# Mutating a nanobody against an Rrf2 family transcriptional regulator

The target is an Rrf2 family transcriptional regulator from unclassified Candidatus Omnitrophota.

Target sequence: MKLSRKGEYALKALLALTVVYDERTLSLREISRQDKIPYKFLEQIMMLLKKTGFVQSAKGKYGGYALSRPPKKITLGEIIRAVEGPLSPIGTVEEIKKRIQSEEQHSGLYCTLLDVRNAIAEILDKKTLADVSKKSQDFSCFKSSHQMYYI

Starting nanobody, numbered sequentially along its chain: QVQLVESGGGLVQAGGSLRLSCAASGNILSVKVMGWYRQTPGSQRELVATIGGDGNSYAGNTNYVDSVKGRFTISGDNAKNTVYLQMSSLKPEDTAVYYCNLLQFDRDSPETYEYWGQGTQVTVSS

All structures and binding outcomes here are computed predictions, and none has been measured experimentally.

## R107K

In the binder's CDR3, R107 forms a salt bridge with target E84 and hydrogen bonds to its backbone. It also touches target S4 and pairs backbone to backbone with K6.

Lysine is predicted to strengthen binding, and R107K is carried forward. K107 preserves most of these contacts, exchanging the bond to the E84 backbone for packing against that residue. Its slimmer charged tip may fit better, although the contacts do not clearly explain the gain.

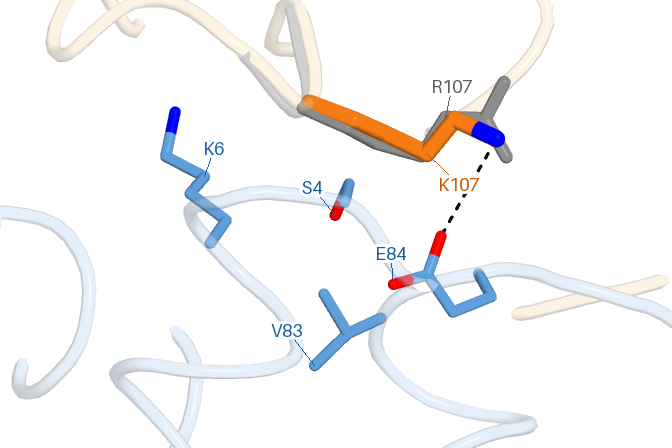
R107K beside target S4, K6 and E84, with the old side chain gray, the new one orange and target residues blue. Here and below, any dashes link polar atoms that lie close in one sampled model; the text follows the consensus of the predictions, so the two can differ.

## L103Q/F105W

These CDR3 residues both rest on target L48, with L103 also meeting target M47 and K51, and F105 meeting K6.

The predicted effect is negative, so the pair is dropped. W105 adds packing and a hydrogen bond at target V83. Q103 hydrogen bonds to target K51 but leaves M47 and L48, while binder Y37 loses its bond to K51. A polar amide probably covers this hydrophobic patch poorly, though either mutation could be responsible.

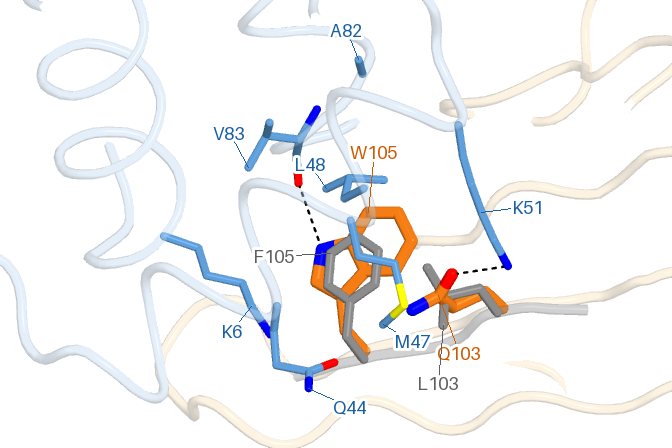
L103Q/F105W among target K6, M47, L48, K51 and V83.

## S57R/N101D

S57 in CDR2 has no lasting contact with the target, while framework N101 hydrogen bonds to target K51.

Predicted binding is essentially unchanged, and neither mutation is kept. R57 finds no stable partner, and D101 forms a salt bridge with K51. The cost of stripping water from a carboxylate may offset the added attraction.

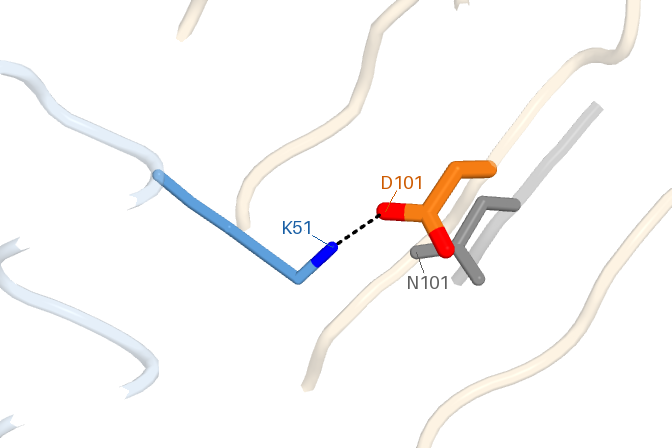
N101D beside target K51.

## T112K

T112 in CDR3 lies against target Q44 and hydrogen bonds to it.

This variant is predicted to weaken binding and is set aside. Its placement on the target is too uncertain to assign contacts. A long, charged side chain may be a poor substitute for a compact hydroxyl-bearing one.

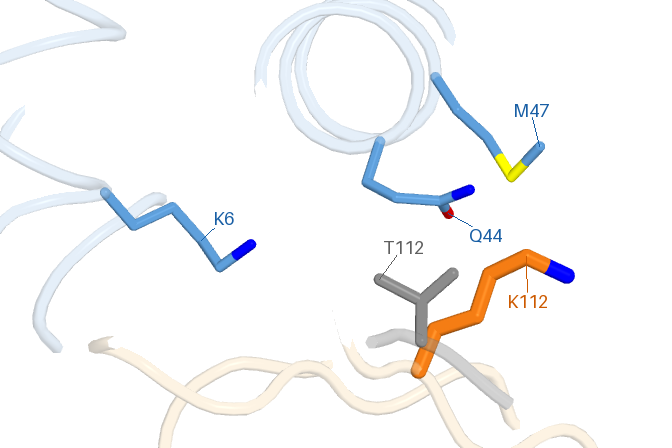
T112K near target K6, Q44 and M47.

## K107Y/T112Q

Binder K107 supplies the salt bridge to target E84 and contacts S4 and K6, while binder T112 engages target Q44.

Together the mutations have a negative predicted effect, leaving R107K alone as the best design so far. No reliable pose emerges. Tyrosine cannot form the salt bridge and glutamine may be too long for its site, but their effects cannot be separated.

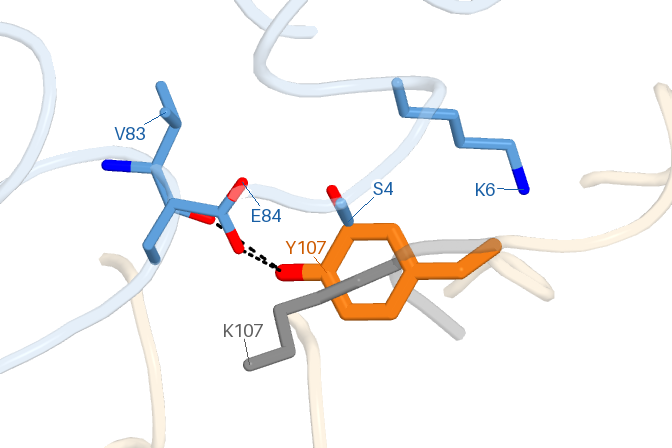
K107Y near target S4, K6 and E84.

## D54E

In the best design so far, D54 of CDR2 rests against target T92.

Lengthening it makes little difference to predicted binding, so aspartate stays. E54 reaches target R81 and R117 through salt bridges and touches P86. Competition from water and the cost of ordering flexible side chains may cancel the benefit of these charge pairs.

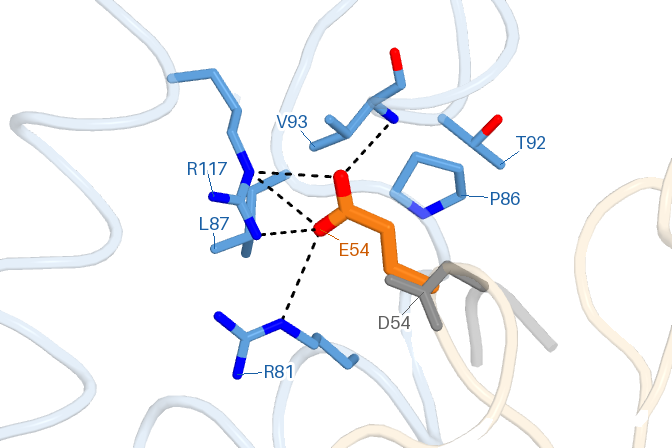
D54E near target R81, P86, T92 and R117, with the old binder superimposed on the new pose.

## G53A

Binder G53, in CDR2, only grazes target R81 and G85.

The predicted effect is neutral, and the mutation is not retained. A53 makes no persistent contact, and binder D54 loses its packing on target T92. The added methyl group apparently finds nothing to fill.

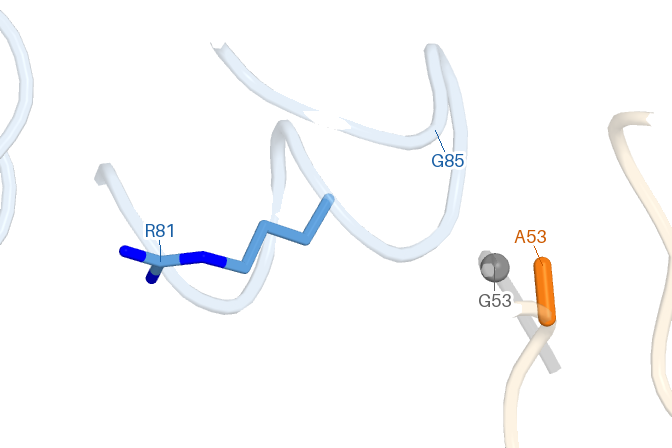
G53A near target R81 and G85.

## F105T/S109R

Within CDR3, F105 lies against target K6 and L48, and the backbone of S109 hydrogen bonds to that same lysine.

The pair is predicted to weaken binding greatly and is discarded. The binder cannot be placed with confidence. Loss of aromatic packing, crowding by arginine or repulsion near target K6 could each contribute.

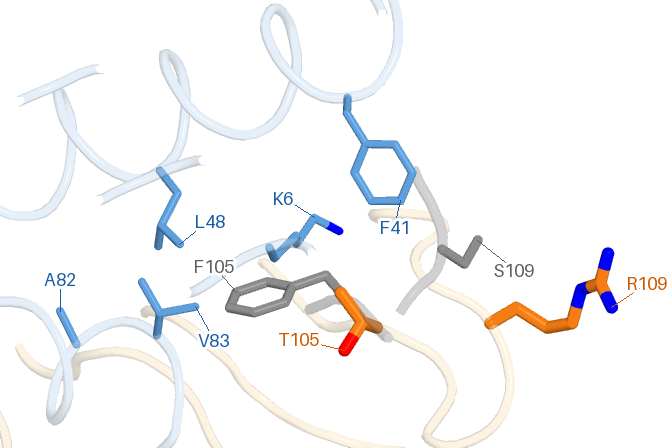
F105T/S109R near target K6, F41 and L48, with the variant superimposed on the earlier pose.

## V33T/T112W

V33 in CDR1 touches target T52, and binder T112 holds target Q44.

The predicted effect is strongly negative, so both original residues stay. The modelled complex is too uncertain to interpret. Another large replacement at binder position 112 accompanies a loss, suggesting limited room, although added polarity at position 33 may also matter.

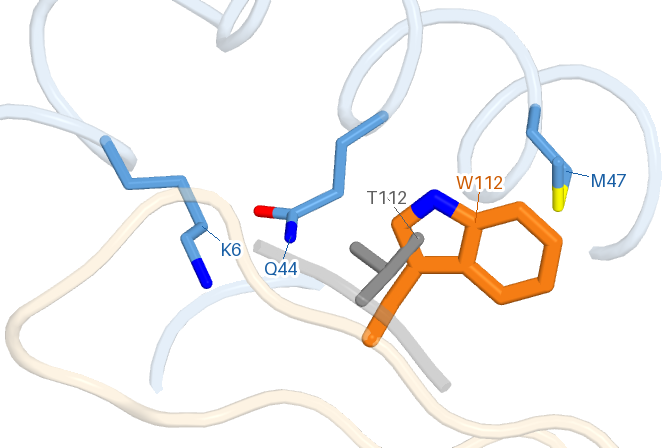
T112W near target K6, Q44 and M47.

## D106P/E114R

In CDR3, D106 hydrogen bonds through its backbone to target K6, and E114 forms a salt bridge with target K51.

Binding is predicted to weaken sharply, and the variant is dropped. There is no dependable pose to inspect. Reversing the charge beside K51 is a plausible cause, but this pair does not separate it from the effect of proline.

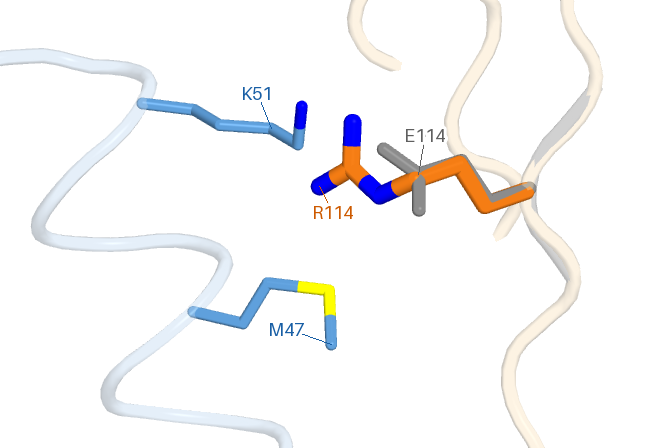
E114R near target M47 and K51, with the variant superimposed on the earlier pose.

## G52W

Binder G52, in CDR2, has no side chain and no consistent target contact.

Tryptophan has a positive predicted effect, making R107K/G52W the best design so far. Its ring settles against target T52 and A82, probably burying helical surface that glycine leaves uncovered.

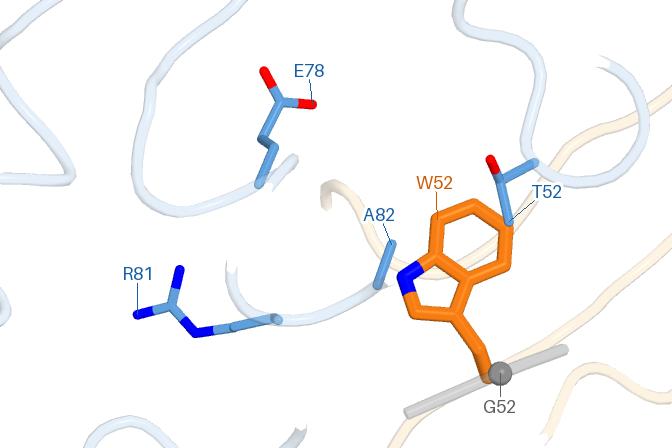
G52W beside target T52, E78, R81 and A82.

## S109G/P110V

The backbone of binder S109 bonds to target K6, while its CDR3 neighbour P110 sits against target K40 and F41.

These mutations are predicted to weaken binding and are not kept. The binder adopts a different pose, in which the G109 backbone bonds to target Y9 and V110 only brushes target Y9 and P38. Adding glycine and removing proline may both loosen the loop.

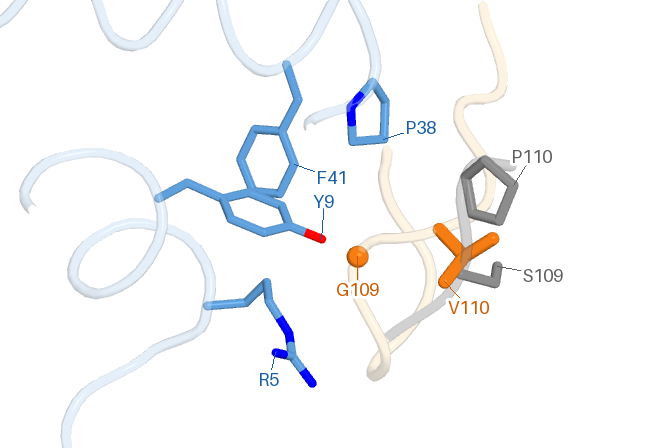
S109G/P110V near target Y9, P38 and F41, with the old binder superimposed on the new pose.

## V31I

V31 in CDR1 leans on target E84.

Isoleucine leaves predicted binding about level, so valine remains. I31 touches the same residue, while binder D106 and E111 lose their backbone bonds to target K6. The extra carbon seems to reach no useful new surface.

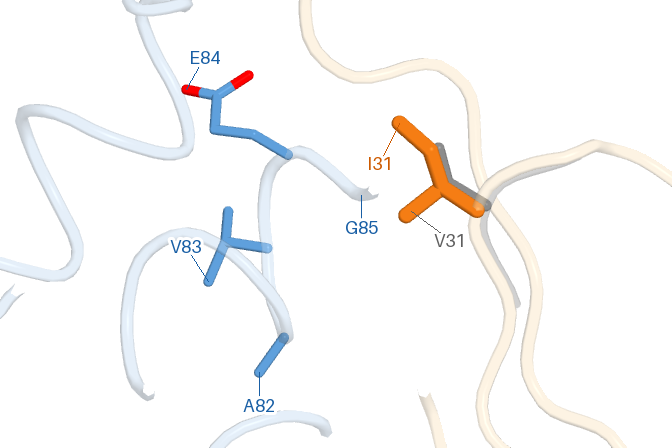
V31I near target V83, E84 and G85.

## S109W

Binder S109, whose backbone bonds to target K6, now changes alone.

The predicted effect is large and negative, and serine is retained. Without a trustworthy pose, the new contacts are unknown. Tryptophan may crowd the loop away from K6, since even a residue that bonds through its backbone needs room for its side chain.

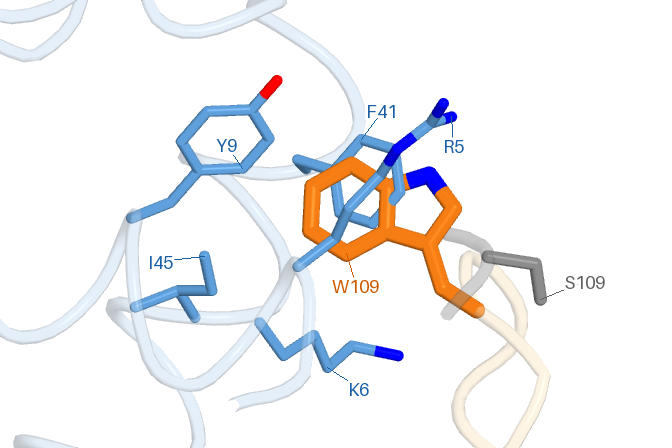
S109W near target K6, Y9, F41 and I45, with the variant superimposed on the earlier pose.

## Y58N/D106P

Y58 in CDR2 makes only glancing contact with target R81, and the backbone of binder D106 bonds to target K6.

This pair is predicted to strengthen binding, and both mutations are kept. N58 has no stable contact, while P106 preserves the bond to K6. Binder V31, V33 and F105 gain packing on target V83, L48 and I45, respectively. Meanwhile, binder K107 loses backbone bonds to target S4 and K6, and binder D108 loses its bond to target R5.

Proline may hold CDR3 in a shape that packs better, but neither mutation is tested alone. Its presence here suggests that E114R is the main liability in D106P/E114R.

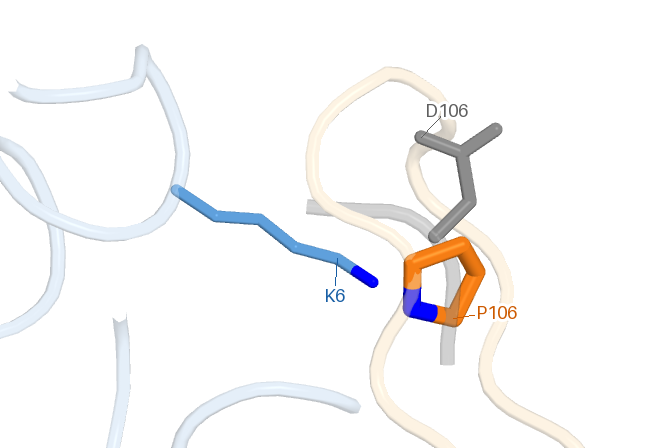
D106P beside target K6.

## G52W/Y58N/D106P/R107K

The best design overall combines these four mutations. It is predicted to bind far more strongly than the starting nanobody, with moderate confidence in the modelled interface.

Final sequence: QVQLVESGGGLVQAGGSLRLSCAASGNILSVKVMGWYRQTPGSQRELVATIWGDGNSNAGNTNYVDSVKGRFTISGDNAKNTVYLQMSSLKPEDTAVYYCNLLQFPKDSPETYEYWGQGTQVTVSS

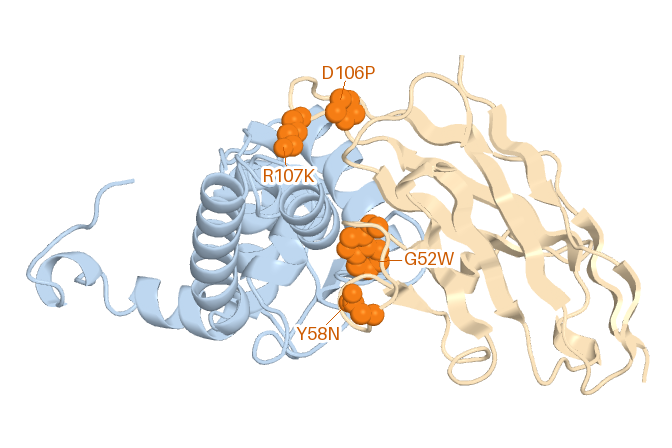
The final complex, with the target pale blue, the binder pale orange and the mutated side chains as orange spheres.

The predictions favor hydrophobic cover for the target's helices: binder V33, L103 and F105 around target L48, P110 against target K40 and F41, and a large aromatic at binder position 52 against target T52 and A82. They also favor complementary polar partners. Binder Y37, T50, N63, N101 and acidic E114 surround target K51, while lysine at binder position 107 pairs with target E84.

In CDR3, the backbones of residues 106, 109 and 111 hold target K6, with proline accommodated at 106 and small polar side chains preferred at 109 and 112. The predictions argue against bulk at those last two positions and, less directly, against loosening the loop, making its hydrophobic contacts polar or placing positive charge beside target K51. Extra salt bridges from binder positions 54 and 101 bring no clear predicted gain.